# Shaping a minibinder along an exposed strand

The binder covers a largely hydrophobic surface, made of a β-strand and neighbouring helices, on an NAD(P)-binding domain-containing protein from Actinomycetes.

Target sequence, possibly one domain of the protein: MRIGILGTGTLAAALGEGWARTGHDVVIGGRSRERAENLARRLGHGALAATPRETVTGRDAVLLAVAWDGVAEMLALAGGSDGALAGT

Starting minibinder, 69 residues: SNEAERKAFFRETLRDAKKEIRKARREASESGEGGEEYERAAKEIVVLFYKYLENPEYRKEFEKFLREL

The predicted pose of the binder on its target:
């Protein structure tokens, strides 16, 4: 599957590692390009860093793995119209 | 991928996320004052955003996941 991960924290790393090792196409986006690039290198297996918008575009699944207080900002950076998730 | 594969992926992801969040919460509790990193990890959320939450069945399962955290 083509999987986008929004976030670069512990949960993103844990789930992203398993998916990359399994052979899924993993792309990581976040506020910090540097942190996304560092995580992509750590995951290996062809995992890539991208902008938040690129991370959600053309994906089979998107994981949002950020602290609750960062959800609205991350969705805005991704170009999202998913205010329903931000309202939870 | 087929619908059965998508459903299995969704459920497996929620199970793995719950495990990781609960692990981080436990480690923060055990660390006491030194648990800031684990405490932050315990506040991370998991949302399968694209295509999954448009389906009421998946949305219901996600809402159950949130209640059980």
């Amino acid at each position: 599957m083509r999987i986008g991960i929004l976030g670069t924290g512990t949960l993103a790393a844990a789930l992203g590692e398993g998916w990359a090792r399994t052979g899924h196409d993993v792309v990581i986006g976040g506020r910090s390009r540097e942190r996304a690039e560092n995580l992509a290198r750590r995951l290996g297996h062809g995992a890539l860093a991208a902008t938040p918008r690129e991370t959600v575009t053309g994906r089979d699944a998107v994981l949002l793995a950020v602290a609750w207080d960062g959800v609205a900002e991350m969705l805005a950076l991704a170009g999202g119209s998913d205010g329903a998730l931000a309202g939870t | 991928s087929n619908e059965a594969e998508r459903k299995a992926f969704f459920r497996e992801t929620l199970r793995d996320a719950k495990k990781e969040i609960r692990k981080a919460r436990r480690e923060a509790s055990e660390s006491g004052e030194g648990g800031e990193e684990y405490e932050r990890a315990a506040k991370e959320i998991v949302v399968l955003f694209y295509k999954y939450l448009e389906n009421p069945e998946y949305r219901k399962e996600f809402e159950k996941f949130l209640r059980e955290l």

Binder Ile45, Val47 and Phe49 form backbone hydrogen bonds with target Val66, Leu64 and Val62, while the binder's first helix lies against target Leu11, Ala14 and Trp19. All structures and binding effects here are predicted rather than measured. Each design adds binder mutations to the running best, and they carry forward only if that design takes its place.

## Design 1: p.Lys43Leu, p.Phe49His, p.Lys51Arg

Binder Phe49 rests on target Val62 and Leu85, while both lysines only skim the target. What happens with histidine at 49, leucine at 43 and arginine at 51?

Result: Binding is about as likely as before, by the model, so the starting design stays. The binder shifts, and His49 meets target Ala61 and Val62 without the backbone bond. Leu43 and Arg51 find no lasting partners.

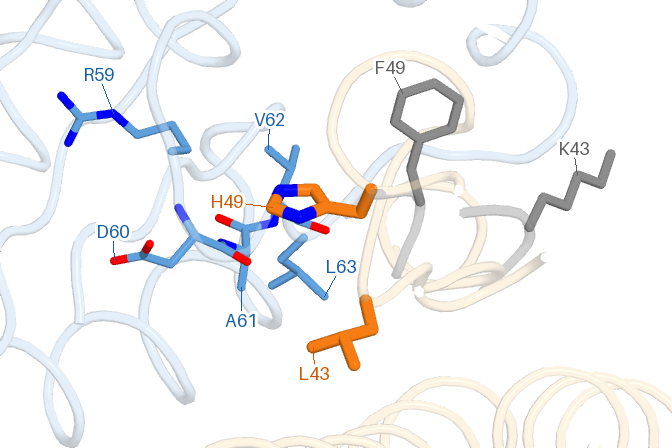
p.Phe49His and p.Lys43Leu with target Arg59 to Leu63, the old binder overlaid on the new pose; old side chains are gray, new ones orange and target residues blue. Each close-up shows one of several predicted models, with close polar atoms joined by dashes; a bond that most other predictions lack is treated as absent in the text.

## Design 2: p.Phe49Tyr

Does adding a hydroxyl to binder Phe49, which lies against target Val62 and Leu85, matter?

Result: Predicted stability is essentially unchanged, and the mutation is set aside. Tyr49 only grazes target Ala61 and Val62, a loss of contact that leaves the tie unexplained.

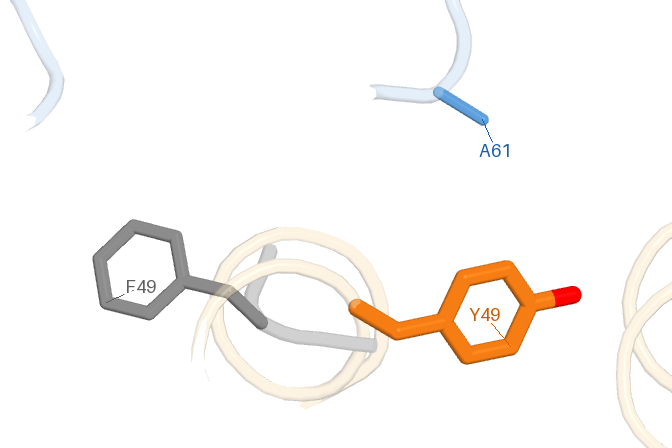
p.Phe49Tyr with target Ala61, the old binder overlaid on the new pose.

## Design 3: p.Glu20Val, p.Ile45Val, p.Phe49Tyr, p.Phe62Tyr

Binder Glu20 touches target Leu11 and Ala14, Ile45 touches target Trp68 and Val71, and Phe62 has no steady partner. How do two valines and a tyrosine there combine with p.Phe49Tyr?

Result: Together they are predicted to stabilize the complex, giving a new running best. Val20 keeps both partners, Val45 and, faintly, Tyr62 meet target Trp68, and Tyr49 retains phenylalanine's contacts. Removing a charge from a nonpolar patch may help, though p.Glu20Val is not tested alone.

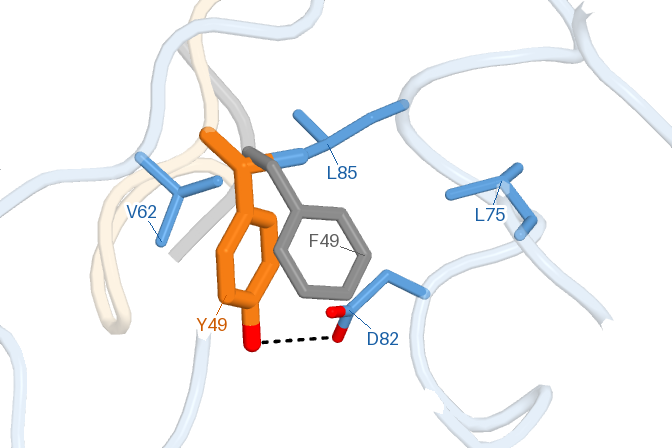
p.Phe49Tyr with target Val62, Leu75, Asp82 and Leu85.

## Design 4: p.Asp16Asn, p.Val46Ile, p.Glu63Tyr

Binder Val46 sits on target Leu11 and Leu63, Asp16 brushes target Leu15, and Glu63 lacks a partner. What do isoleucine, asparagine and tyrosine, respectively, change?

Result: The model finds binding about equally likely, and the running best stands. Ile46 touches the same leucines, suggesting its extra carbon fits but adds little.

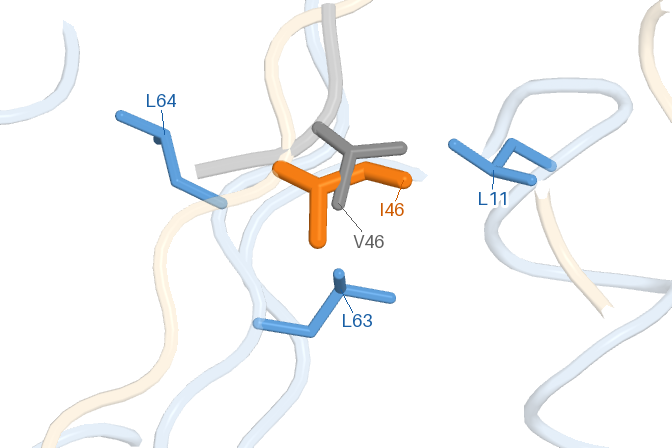
p.Val46Ile with target Leu11, Leu63 and Leu64.

## Design 5: p.Phe9Leu, p.Glu44Leu, p.Tyr62Phe

Binder Phe9 nestles among target Met1, Ile3, Trp19 and Ala61. Glu44 hydrogen-bonds to the backbone of target Leu11, and Tyr62 grazes target Trp68. What if the first two become leucine and the third phenylalanine?

Result: This design is far less likely to bind, by the model, and has no reliable placement. Losing the ring at 9, the hydrogen bond at 44, or both could be responsible.

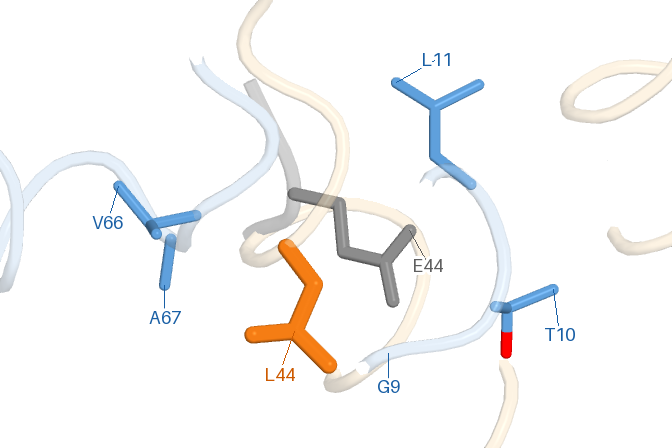
p.Glu44Leu with target Gly9, Thr10, Leu11 and Val66.

## Design 6: p.Arg6Ser, p.Phe9Leu, p.Leu53Met, p.Glu63Asp

Binder Arg6 forms a salt bridge with target Asp60, Leu53 skims target Leu85, and Glu63 has no steady contact. How does changing these alongside Phe9 fare?

Result: The set is predicted to destabilize the complex. The salt bridge disappears, and Leu9 reaches only target Met1 and His24. Both designs containing Leu9 lose ground, hinting that this pocket prefers the larger ring.

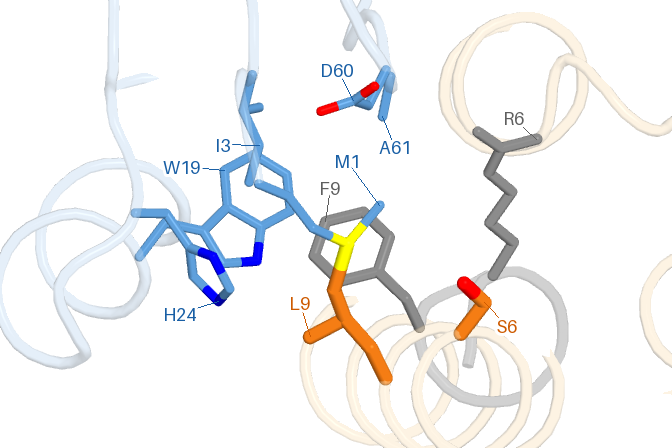
p.Phe9Leu and p.Arg6Ser with target Met1, Trp19, His24 and Asp60.

## Design 7: p.Ala24Lys, p.Val47Lys, p.Tyr49Leu

Binder Val47 pairs with target Leu64, Tyr49 rests on target Val62 and Leu85, and Ala24 has no partner. What comes of lysines at 24 and 47 with leucine at 49?

Result: Binding becomes far more likely, by the model, and all three mutations join the running best. Leu49 packs against target Val62 and Leu64, Lys47 keeps the pairing, and Lys24 brushes target Thr10. Binder Tyr50 gains contacts with target Arg59 and Val62, and Tyr52 with target Ala61. Leucine may seat this loop better, although the credit belongs to the set.

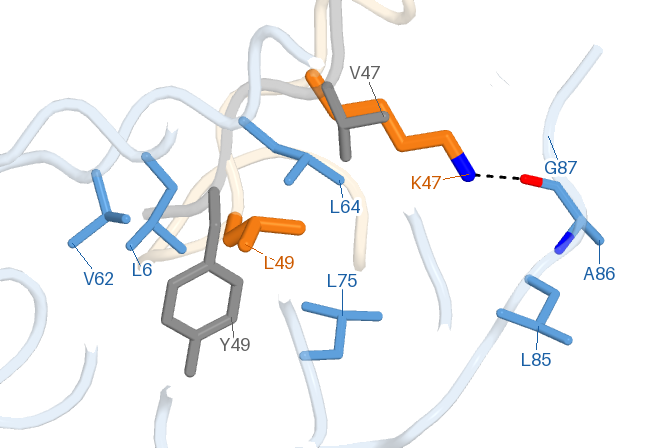
p.Tyr49Leu and p.Val47Lys with target Val62, Leu64 and Leu85.

## Design 8: p.Lys47Leu

Binder Lys47 lies along hydrophobic target Leu64. How does leucine compare there?

Result: Leucine is predicted to destabilize the complex. It keeps the backbone bond and packing, while binder Tyr50 loses touch with target Asp60. Lysine may suit a partly exposed site, its carbon chain packing while its charge stays in water.

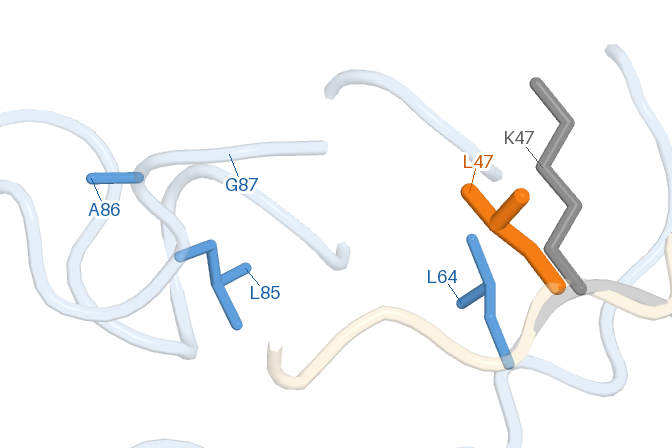
p.Lys47Leu with target Leu64 and Leu85 to Gly87.

## Design 9: p.Leu49Gln

Binder Leu49 contacts target Val62 and Leu64. What does glutamine, similar in size but polar, do?

Result: By the model, this single mutation makes binding far less likely, and no dependable pose emerges. An amide probably pays too much for leaving water to sit among hydrocarbons.

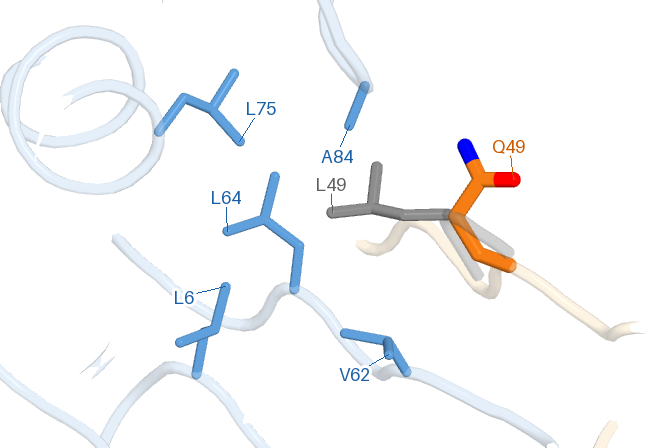
p.Leu49Gln with target Leu6, Val62, Leu64 and Leu75.

## Design 10: p.Phe9His, p.Lys24Arg, p.Leu48Phe, p.Tyr50His

Binder Phe9 sits by target Trp19, Lys24 grazes target Thr10, Leu48 meets target Leu63, and Tyr50 covers target Arg59, Asp60 and Val62. What follows when all four change?

Result: A large destabilization is predicted, with the binder's position uncertain. The smaller, more polar histidines may pack poorly, but the four effects cannot be separated.

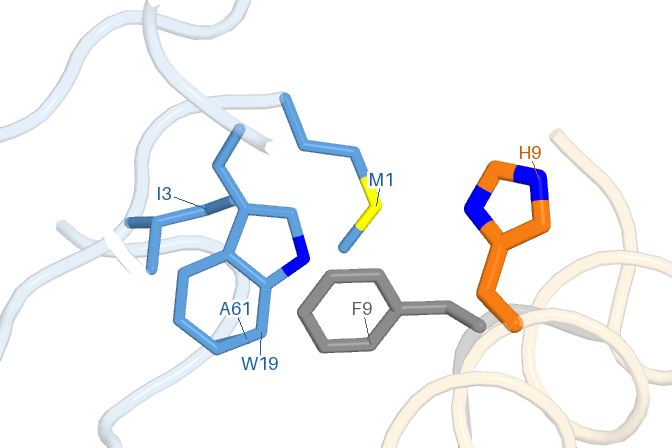
p.Phe9His with target Met1, Ile3, Trp19 and Ala61, the variant overlaid on the earlier pose.

## Design 11: p.Ala41Val

Binder Ala41, in the second helix, makes no lasting target contact. Do two more carbons make a difference?

Result: Valine is predicted to stabilize the complex and enters the running best. It reaches target Thr10 and Leu11, plausibly filling a gap. Binder Glu37 now hydrogen-bonds to target Thr10, and Tyr50 to the backbone of target Val56, although some contacts go, including Glu44's hydrogen bond.

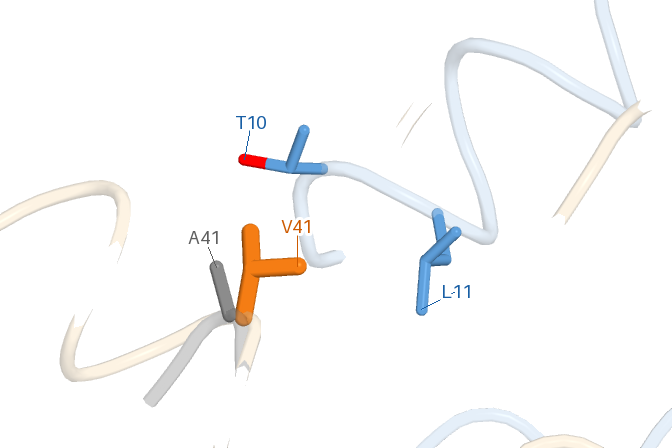
p.Ala41Val with target Thr10 and Leu11.

## Design 12: p.Glu5Lys, p.Val41Ile, p.Glu44Asp, p.Leu49Lys

Binder Glu5 skims target Met1, Val41 and Glu44 share target Leu11, and Leu49 touches target Val62, Leu64 and Thr88. How do two lysines and two changes in length play out?

Result: The model rates binding far less likely and cannot place the binder with confidence. A charge in the nonpolar site at 49 is a reasonable suspect, given the glutamine result.

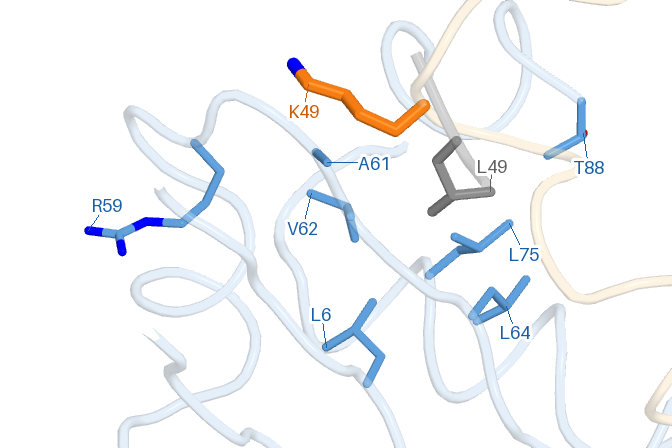
p.Leu49Lys with target Val62, Leu64 and Thr88.

## Design 13: p.Glu37Asp, p.Leu49Met, p.Glu54Arg

Binder Glu37 bonds to target Thr10, Leu49 sits on target Val62 and Leu64, and Glu54 brushes target Gly87. What about a shorter acid, a flexible methionine and a reversed charge?

Result: The combination is predicted to destabilize the complex greatly. Asp37 and Arg54 have no steady contacts, Met49 moves to target Ala61, and binder Tyr50 loses its hydrogen bond. Both reach at 37 and shape at 49 may matter.

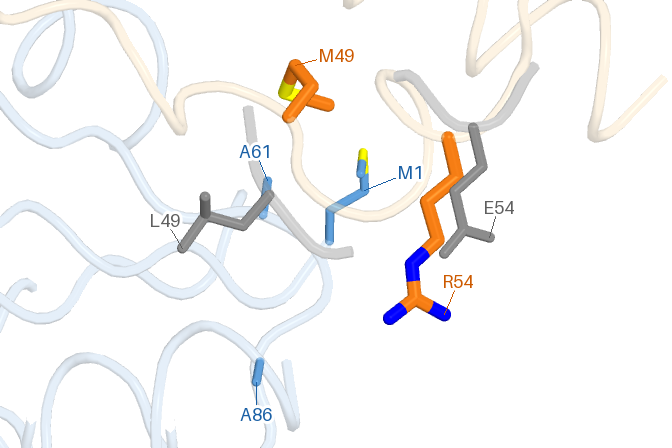
p.Leu49Met and p.Glu54Arg with target Met1, Ala61 and Ala86, the old binder overlaid on the new pose.

## Design 14: p.Leu49Tyr

What if binder Leu49, against target Val62, Leu64 and Thr88, returns to tyrosine with nothing else changed?

Result: The reversal leaves the design much less likely to bind, by the model. Tyr49 keeps the backbone bond to target Val62 but loses the packing, and binder Phe9 loses target Ala61. A compact, branched side chain seems to fit better here, supporting a role for leucine in design 7.

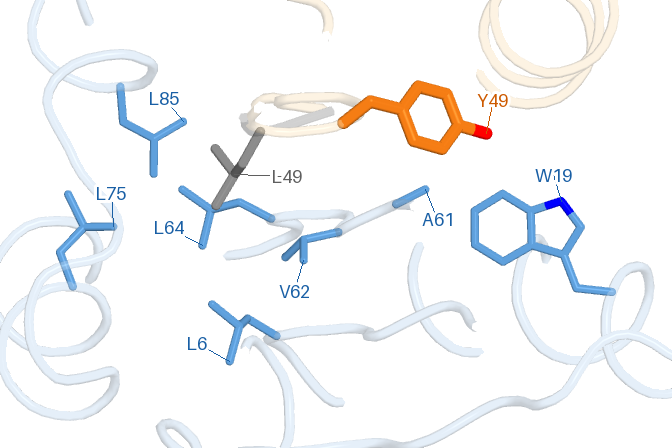
p.Leu49Tyr with target Ala61, Val62 and Leu64.

## Design 15: p.Lys47Val, p.Leu49Phe, p.Tyr50Phe, p.Glu54Asp

Binder Lys47 and Leu49 share target Leu64, Tyr50 bonds to target Val56, and Glu54 grazes target Gly87. How does restoring the starting residues at 47 and 49 combine with trimming the other two?

Result: Strong destabilization is predicted. Val47 and Phe49 keep their backbone bonds, but Phe50 moves to target Ala61, and binder Glu37 and Val41 lose their contacts. The missing hydroxyl at 50 may contribute.

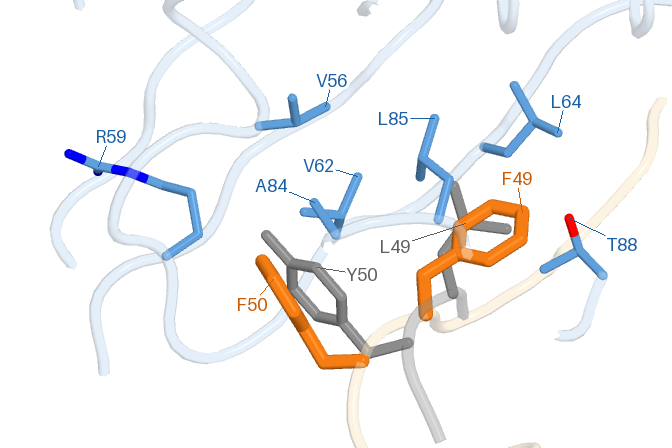
p.Tyr50Phe and p.Leu49Phe with target Val56, Arg59, Val62 and Leu85.

## Design 16: p.Lys47Leu

Binder Lys47 still pairs with target Leu64. How does leucine fare now that Val41 is present?

Result: This time binding is far less likely, by the model. Leu47 only skims target Leu63 and Leu64, and binder Val41, Glu44 and Leu48 all lose packing. The strand appears to loosen, though the contacts do not show why.

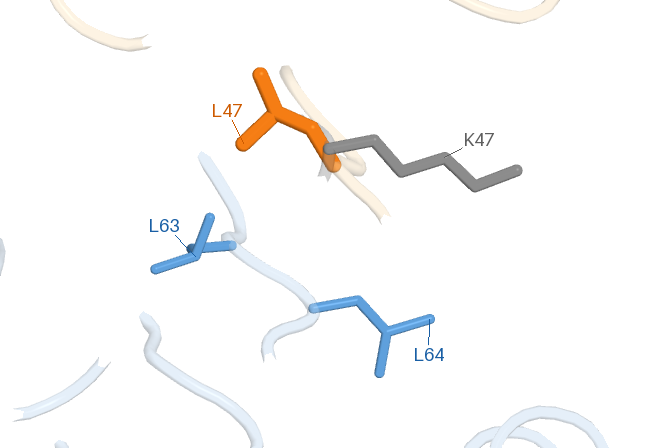
p.Lys47Leu with target Leu63 and Leu64.

## Design 17: p.Val46Phe, p.Lys47Leu, p.Leu49Tyr

Binder Val46 touches target Leu11, while Lys47 and Leu49 pair with target Leu64 and Val62. What does a ring at 46 do alongside Leu47 and Tyr49?

Result: The trio is predicted to destabilize the complex severely. Phe46 adds target Leu15 and Leu63, but binder Glu37 and Lys43 lose hydrogen bonds. The other two mutations are each unfavorable alone, so the ring's own effect is unclear.

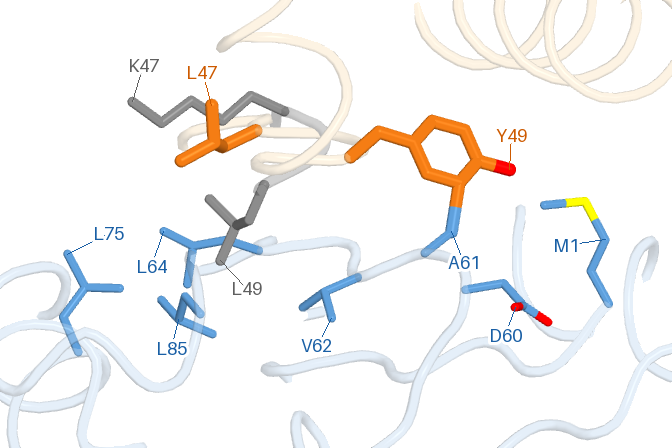
p.Leu49Tyr and p.Lys47Leu with target Ala61, Val62 and Leu64.

## Design 18: p.Lys43Arg, p.Val46Phe, p.Tyr50Phe

Binder Lys43 has a backbone bond with target Trp68, Val46 meets target Leu11, and Tyr50 bonds to target Val56. Where do an arginine and two phenylalanines lead?

Result: The modelled likelihood of binding drops sharply. Arg43 loses the bond, Phe46 trades target Leu11 for Leu15 and Leu63, and Phe50 moves to target Met1. Binder Glu37 and Val41 also disengage, perhaps through crowding at 46 or a lost anchor at 50.

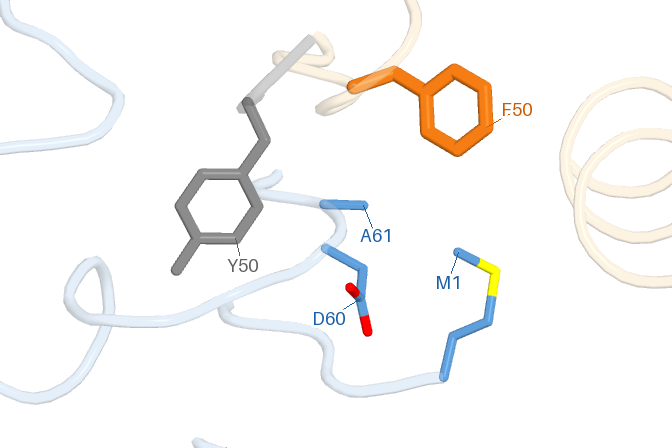
p.Tyr50Phe with target Met1, Asp60 and Ala61, the old binder overlaid on the new pose.

## Design 19: p.Thr13Asp, p.Glu44Trp, p.Leu49Phe, p.Tyr50Glu

Binder Thr13 rests on target Trp19, Glu44 on target Leu11 and Val66, and Leu49 and Tyr50 on target Val62. What is the effect of acids at 13 and 50 with rings at 44 and 49?

Result: The design is far less likely to bind, by the model, which settles on no convincing pose. Charges against nonpolar surfaces and added bulk are both plausible causes.

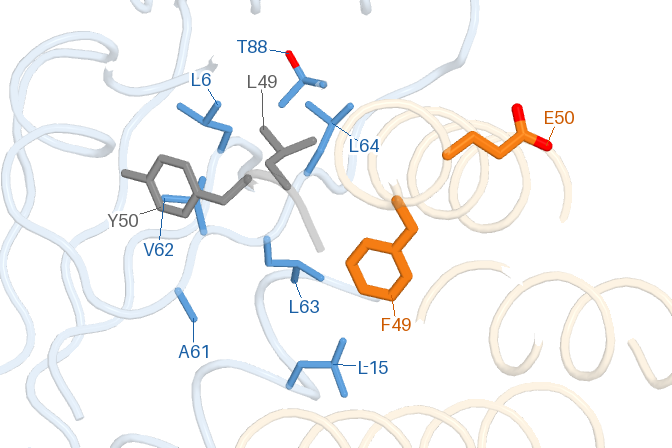
p.Leu49Phe and p.Tyr50Glu with target Ala61 to Leu64, the variant overlaid on the earlier pose.

## The overall best design

Design 11 finishes as the running best and is far more likely to bind than the start, by the model. It carries p.Glu20Val, p.Ala24Lys, p.Ala41Val, p.Ile45Val, p.Val47Lys, p.Phe49Leu and p.Phe62Tyr.

Final sequence: SNEAERKAFFRETLRDAKKVIRKKRREASESGEGGEEYERVAKEVVKLLYKYLENPEYRKEYEKFLREL

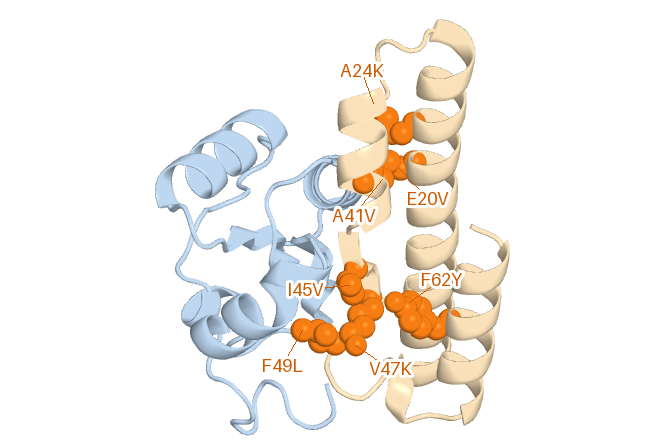
The final complex, with the target pale blue, the binder pale orange and side chains that differ from the start as orange spheres.

## What this target wants from a binder

The predictions favor backbone pairing of binder positions 43, 45, 47 and 49 with target Trp68, Val66, Leu64 and Val62. Single mutations give the clearest side-chain preferences: leucine over glutamine or tyrosine at 49, lysine over leucine at 47, and valine over alanine at 41, beside target Thr10 and Leu11.

Grouped mutations suggest, less firmly, phenylalanine at 9 against target Trp19, small hydrophobic residues at 20 and 46, glutamate at 37 to reach target Thr10, and tyrosine at 50 to both pack and hydrogen-bond. The predictions argue against polar or bulky replacements for Leu49, and against assuming that a more hydrophobic residue must help: one side chain can gain contacts while the interface around it loses them.